Researcher: What surface of the target does this binder cover?

Modeller: It covers strands and adjoining loops toward the C-terminal end of a TolB family protein sequence from Sphingobacterium endophyticum. Every structure and outcome here is a prediction model's judgement, with no laboratory measurement behind it.

Researcher: Here is the target: MILVTSNEKEDGITVLKRNGEFVSRIVDINGERVDFNVSALWLPDNHFLMTHGDYIIRVSPPYTSGTLVKEMDYEDWGELAVDQKGTQLALRIANHIHTMDIDGYNLKQVTNSNFTESEPVFSPDGKYLLVGSYYRYSGEGFGRLWQLSIIPNDGRQYTTNPDAEDNSPGVIPVIWKGK

And here is the starting design, a 66-residue minibinder: MTTFTFIFFGETFELEIEDDEIKIYNKSDDPKDFTQEKTDNHVIIKKKKEKKGKKIEYSLKLKLIE

Computed backbone of the complex, before any changes:
């Protein structure tokens, strides 16, 4: 088992075995410096994805270089998630959830509303996405979340229709990714 | 059948989806001040809590989009 860690105080990603044995440290990839704003997402085949600037990069054993998956030419995107089989990605671009193949092809918008959808999670069987409606913020330790929407993962676009008049105090649930 | 697991106010819930119907189960043996309401197209989990002598009700709405 290989662990991927990021050092928020120092640039780079360190790859470890589960027992803590050092495998590799990546500070530059594809000619660009890996900074502390990198996130990493393990794939089931011992590869991982990382986000770096406007790029999604696949890193494969022995974890010394990476392959460009996609250039994300968007001003506001993130919250990347992968299905359990490692075949699809879900992410937020601007205010709405999108999906694409694991190789970066077939990007499709799958949610629409007058509010932000965020933080997608695949069901373990890949048949559904769970998404939150409207953006989260932390003030006194809570955010606003009107609805958790469960959307079929069938390539179609769905309108989440959160109830904008629901003024119940919001609590951010912990959304678990599928096992 | 499709399942998710989530935590709401420290309690673990299991969400099941089958035949366009959602069901939610609290996995705790002691479901302390949680109630559940089901409407035609969504389920609402409610948590009652007392803060500074006042009762506050928190709602989490889960909706299957068609």
């Amino acid at each position: 088992m290989i662990l991927v860690t990021s050092n928020e105080k120092e640039d780079g990603i360190t790859v470890l075995k589960r027992n803590g044995e050092f495998v590799s440290r990546i500070v530059d990839i594809n000619g660009e410096r890996v900074d502390f704003n990198v996130s990493a997402l393990w794939l089931p085949d011992n590869h991982f994805l990382m986000t770096h600037g406007d790029y999604i990069i696949r890193v494969s054993p022995p974890y010394t270089s990476g392959t460009l998956v996609k250039e994300m030419d968007y001003e506001d995107w993130g919250e990347l998630a992968v299905d359990q089989k490692g075949t699809q990605l879900a992410l937020r671009i601007a205010n709405h959830i999108h999906t694409m193949d694991i190789d970066g092809y077939n990007l499709k918008q799958v949610t629409n509303s007058n509010f932000t959808e965020s933080e997608p999670v695949f069901s373990p069987d890949g048949k559904y996405l769970l998404v939150g409606s409207y953006y989260r913020y932390s003030g006194e330790g809570f955010g606003r979340l009107w609805q958790l929407s469960i959307i079929p993962n069938d390539g179609r676009q769905y309108t989440t229709n959160p109830d904008a008049e629901d003024n119940s105090p919001g609590v951010i649930p912990v959304i678990w990714k599928g096992k | 059948m499709t399942t998710f697991t989530f935590i709401f106010f420290g309690e673990t819930f299991e969400l099941e989806i089958e035949d366009d119907e959602i069901k939610i189960y609290n996995k705790s043996d002691d479901p302390k001040d949680f109630t559940q309401e089901k409407t035609d197209n969504h389920v609402i989990i409610k948590k009652k809590k007392e803060k500074k002598g006042k009762k506050i009700e928190y709602s989490l709405k889960l909706k299957l989009i068609e």

Each step makes a replacement in the template, the best design so far. Residues numbered above 120 are the target's, and the others we discuss are the binder's. What does K63L do?

Modeller: It is predicted to be severely damaging. Lys63, in the binder's sixth strand, rests against Gln147 and forms backbone hydrogen bonds with Leu148 and Ile150. With leucine, the model cannot place the binder reliably. A long polar side chain may suit this spot better.

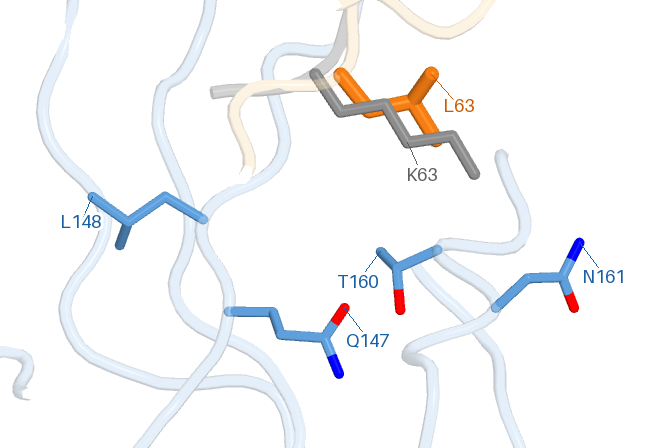
K63L near Gln147 and Leu148, with the old side chain gray, the new one orange and target residues blue. In every panel, a dashed line is a polar contact in that particular model; the text follows the consensus of the predictions, so the two can differ.

Researcher: And T12F?

Modeller: This is superior by the score and becomes the template. Neither residue at this second-strand position touches the target consistently, and Ile17 loses contact with Ile150, so the contacts leave the gain unexplained.

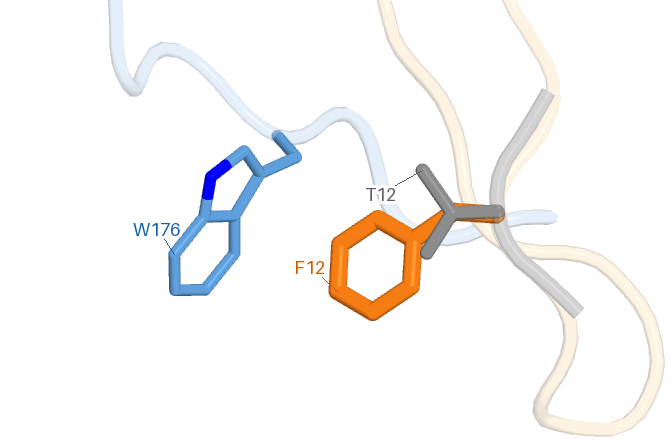
T12F with the target's Trp176.

Researcher: What about L15S?

Modeller: That design is far less likely to bind, by the model. Leu15, in the second strand, lies against Ile150, while serine makes no lasting contact. Phe4 and Ile17 now reach Ile150, but apparently cannot make up for the missing hydrophobic side chain.

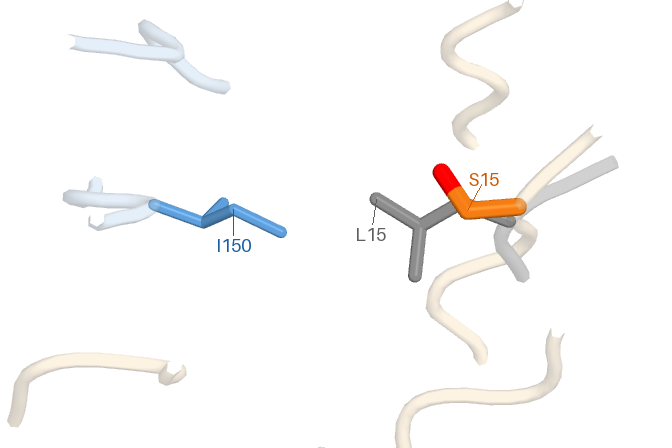
L15S with the target's Ile150.

Researcher: How does F6K fare?

Modeller: It is predicted to bind much more weakly. Phe6, in the first strand, only grazes Ile175 and Trp176, yet lysine leaves no dependable binding arrangement. The ring may support the binder's own fold, or a charge may be unwelcome among these nonpolar neighbours.

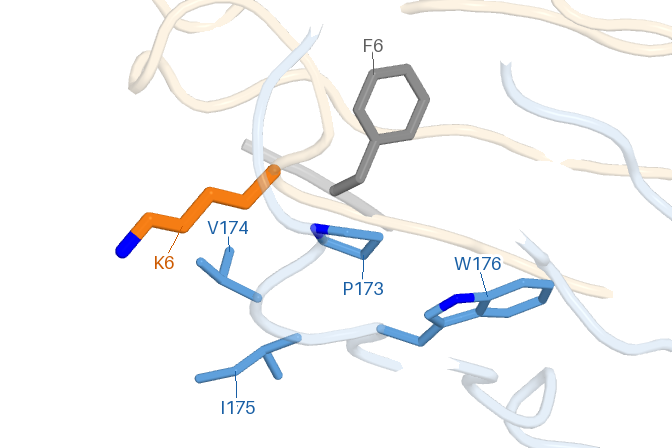
F6K beside the target's Val174, Ile175 and Trp176.

Researcher: And T2R?

Modeller: By the score, it is greatly inferior. Thr2, early in the first strand, hydrogen-bonds to Asp125 and fits against it and Tyr128. Arginine could in principle pair with the aspartate, but the binder's placement becomes uncertain. The site probably needs something compact.

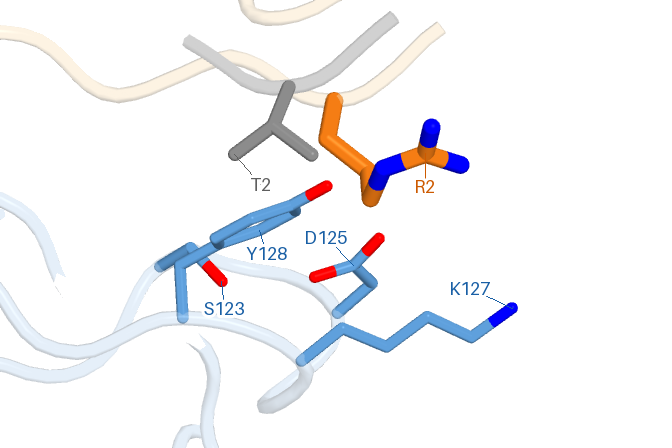
T2R near the target's Asp125 and Tyr128.

Researcher: What happens with E66R?

Modeller: The model predicts weaker binding. Both glutamate and arginine at the binder's tail just brush Tyr158. The charge reversal may matter, though the contacts reveal no cause.

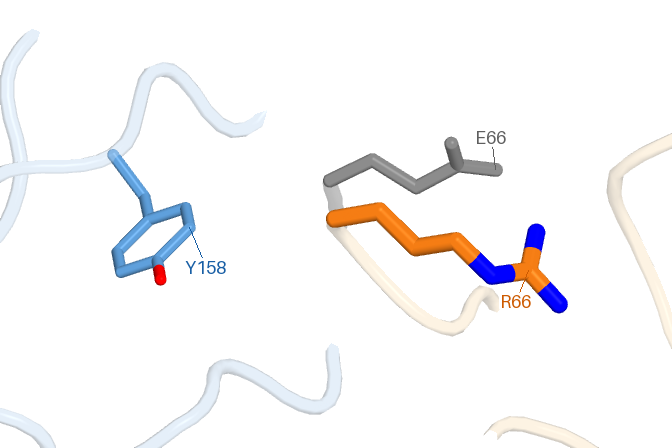
E66R with the target's Tyr158.

Researcher: How about L15I?

Modeller: It is predicted to be tolerated, with no real gain, so the template keeps leucine. Isoleucine holds the Ile150 contact and adds Leu130, while Ile17 returns to Ile150. Taken with serine, this suggests that hydrophobic bulk matters here more than exact branching.

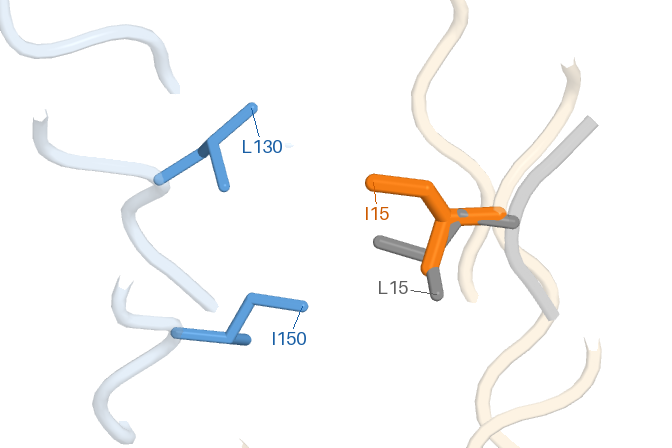
L15I with the target's Leu130 and Ile150.

Researcher: And F4N?

Modeller: Binding becomes far less likely, by the model. Phe4, in the first strand, nestles against Phe122, Ser123, Tyr128 and Leu130. With asparagine, no convincing complex emerges, presumably because a small polar amide cannot fill this largely hydrophobic site.

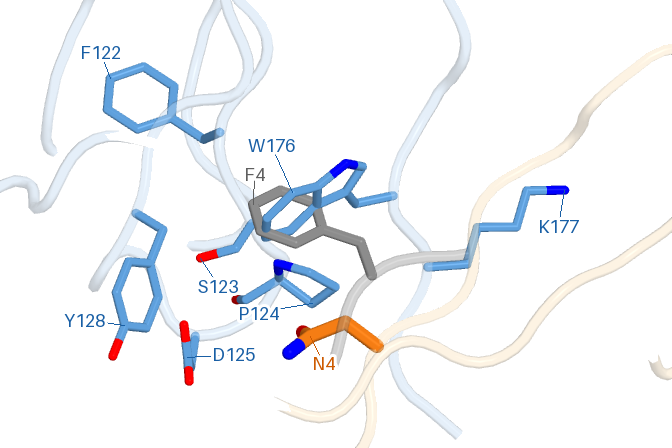
F4N near the target's Phe122, Ser123 and Tyr128.

Researcher: What does F6V give?

Modeller: A design that is inferior by the score. Valine skims Val174 and Ile175, where phenylalanine skimmed Ile175 and Trp176. Ile17 takes over from Leu15 at Ile150, and Lys61 meets Asp166. The penalty is milder than lysine's, suggesting that both nonpolar character and size count.

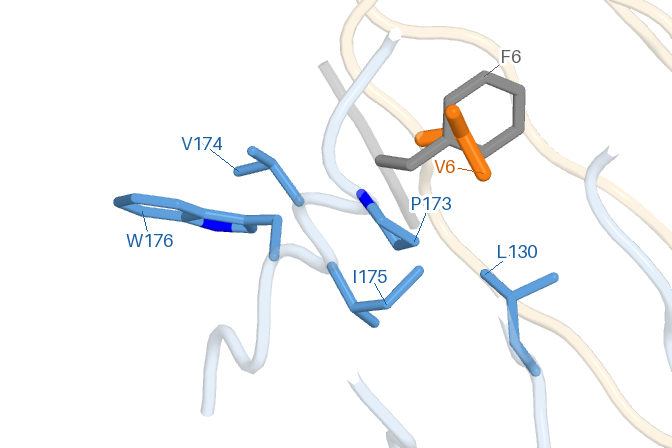
F6V beside the target's Val174, Ile175 and Trp176.

Researcher: And F4A?

Modeller: It is predicted to be damaging, though less so than asparagine. Alanine gives up the ring's contacts and only grazes Pro124. Elsewhere, Phe6 meets Leu148, Ile17 meets Ile150 and Leu60 meets Leu145. Leaving the site underfilled seems less costly than putting a polar group there.

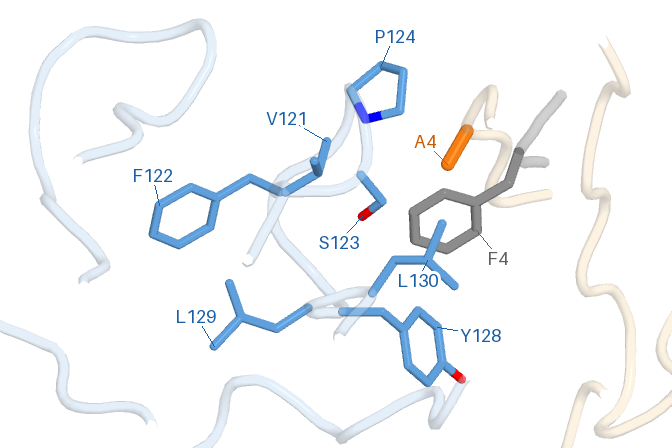
F4A near the target's Phe122, Pro124, Tyr128 and Leu130.

Researcher: What about L60F?

Modeller: Much weaker binding is predicted. Either residue at this sixth-strand position rests on Leu148. Ile17 and Leu62 gain contact with Ile150, but Lys63 loses Gln147. The larger ring may disturb how the strand sits.

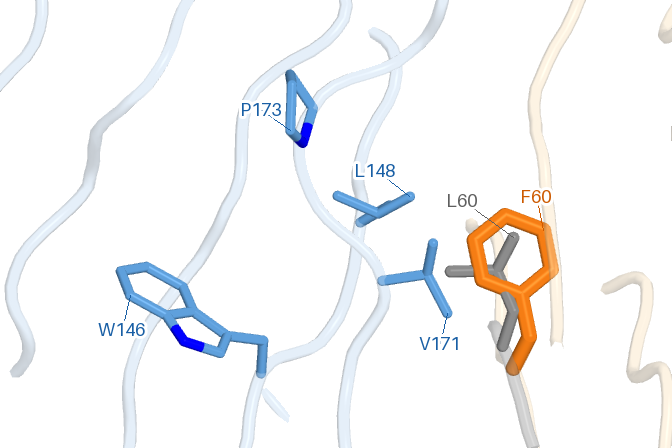
L60F near the target's Leu148 and Pro173.

Researcher: How does Y58Q compare?

Modeller: It is far inferior by the score. Tyr58, also in the sixth strand, lightly touches Val171. Glutamine brushes Pro169 instead, and Ile17 regains Ile150. Such small changes do not explain the drop, so the ring may serve the binder's fold.

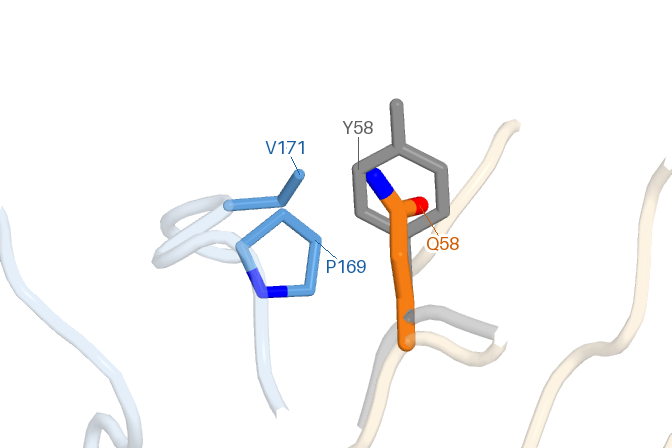
Y58Q with the target's Pro169 and Val171.

Researcher: And K49V?

Modeller: It is predicted to be strongly advantageous, and it joins T12F in the template. Neither side chain at this fifth-strand position has a stable target contact. Elsewhere, Phe4 gains Gly178, Leu15 gains Leu130 and Ile17 regains Ile150, while Thr2 stops packing against Asp125. Valine favours strands, so it may help indirectly by steadying the binder's sheet.

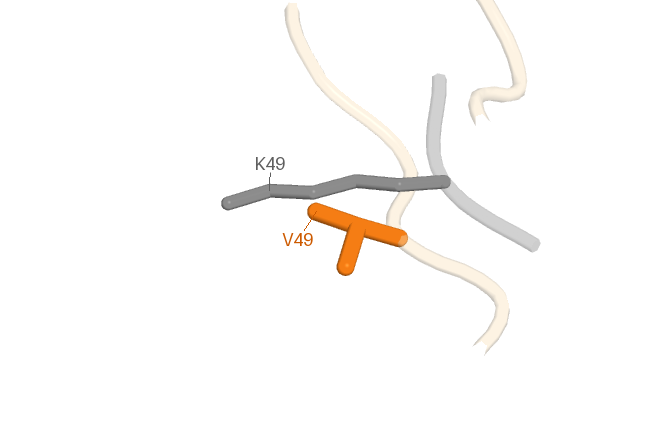
K49V, with no target residue close enough to be drawn.

Researcher: What does K63T do?

Modeller: The model finds it much less likely to bind. In this template, Lys63 touches Gln147 and forms a salt bridge with Asp163. Threonine keeps the backbone bonds to Leu148 and Ile150 but loses both those contacts. Some new contacts appear, but in the first strand Phe4 loses Gly178, Thr5 loses Lys177 and Phe6 loses Trp176. As with leucine, lysine's reach and charge are probably missed.

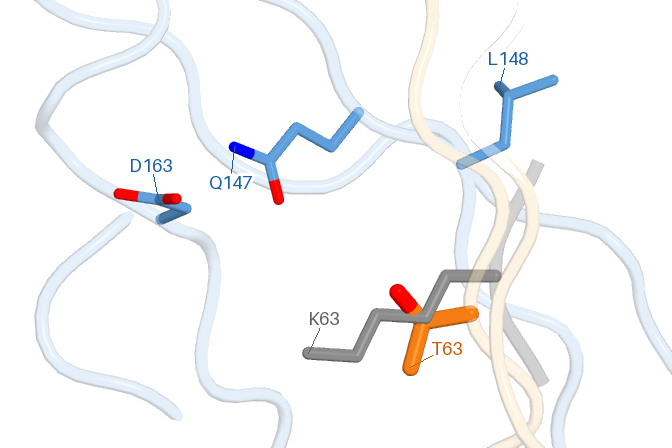
K63T with the target's Gln147, Leu148 and Asp163.

Researcher: And E66Q?

Modeller: The score is essentially unchanged, and the template stays. Glutamine grazes Tyr158 just as glutamate does. The negative charge therefore seems dispensable, and arginine's penalty may come from its positive charge or size.

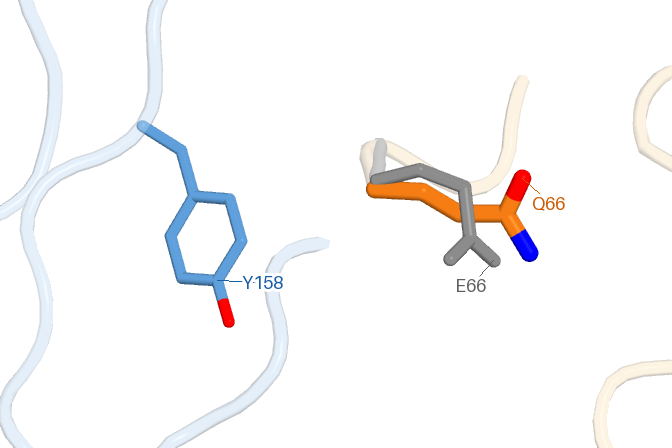
E66Q with the target's Tyr158.

Researcher: How about I65L?

Modeller: It is predicted to be tolerated, but brings no advantage and is not kept. In the binder's tail, leucine retains the contacts with Ser149, Ile151, Tyr158 and Thr160 and the backbone bond to Ile150, though it no longer packs against Ile150. Tyr58 gains Pro169 and Leu64 gains Pro152, while Lys63 loses its salt bridge, so that bridge alone is unlikely to explain lysine's value.

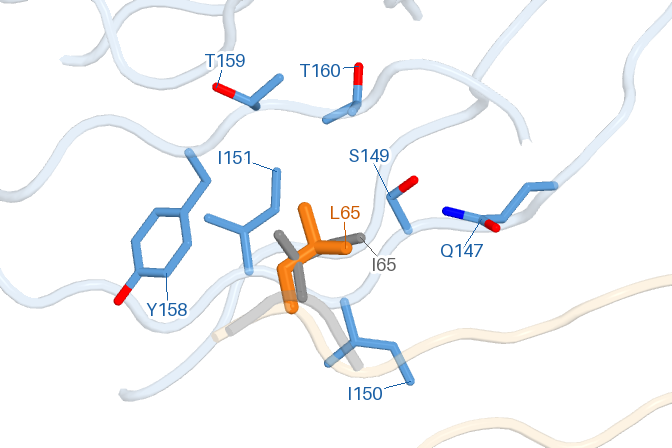
I65L among the target's Ser149, Ile150, Ile151, Tyr158 and Thr160.

Researcher: And T2S?

Modeller: That is predicted to bind more weakly. Serine preserves the hydrogen bond to Asp125 and the contact with Tyr128, but Leu15 loses Leu130 and Ile22 loses Ile150. Threonine's branched shape may help set the strand in place, which neither serine nor arginine would reproduce.

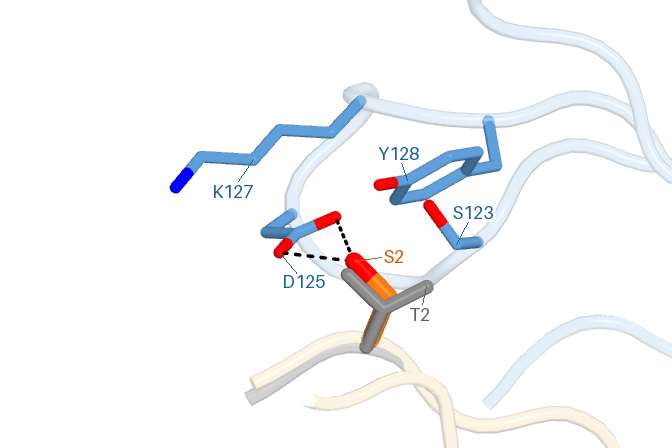
T2S near the target's Asp125 and Tyr128.

Researcher: What about I7L?

Modeller: It is about as likely to bind, by the model, so isoleucine remains. Both residues in this first-strand position form a backbone hydrogen bond with Ile175. Leucine also leans on that residue, to no evident benefit, suggesting that the backbone does the main work.

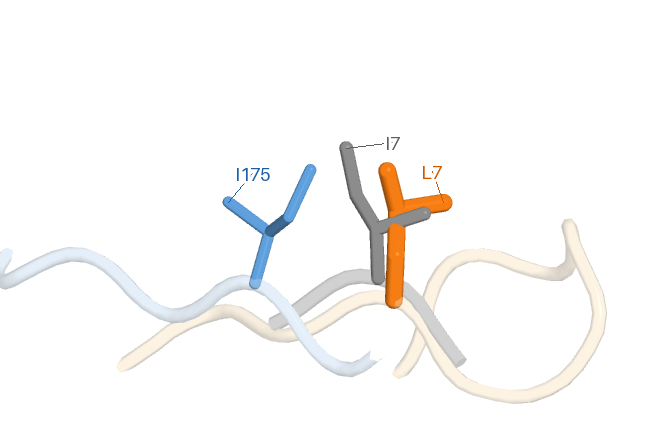
I7L with the target's Ile175.

Researcher: Which design is best overall?

Modeller: The one carrying T12F and K49V, which is far superior to the start by the score and has a confidently predicted interface: MTTFTFIFFGEFFELEIEDDEIKIYNKSDDPKDFTQEKTDNHVIIKKKVEKKGKKIEYSLKLKLIE

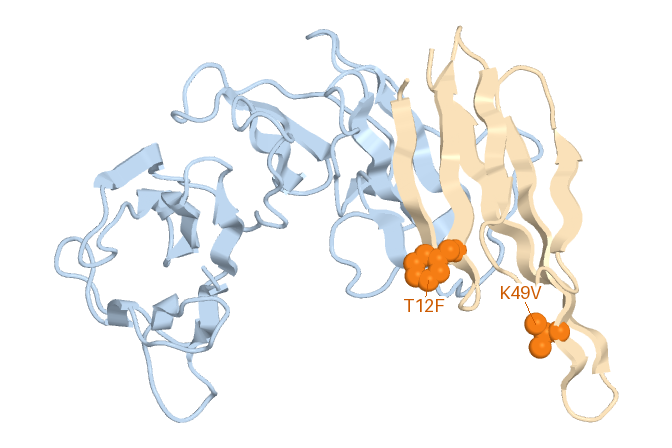
The whole final complex, with the target pale blue, the binder pale orange and the side chains that differ from the start as orange spheres.

Researcher: What does this target want from a binder?

Modeller: The predictions favor backbone pairing along two target segments: binder residues Thr5, Ile7 and Phe9 with Lys177, Ile175 and Pro173, and binder residues Lys61, Lys63 and Ile65 with Leu148 and Ile150.

Among the binder's side chains, they favor phenylalanine at 4 against Tyr128 and Leu130, phenylalanine at 6 beside Trp176, and leucine at 60 on Leu148. Either leucine or isoleucine serves at 7, 15 and 65. The preferred polar residues are threonine at 2, bonded to Asp125, and lysine at 63, near Gln147 and Asp163. Tyr58, Phe12 and Val49 are also favored despite little or no direct contact.

By these predictions, avoid small or polar residues at 4, 6 and 15, a ring at 60, glutamine at 58 and arginine at 66, and leave Thr2 and Lys63 in place.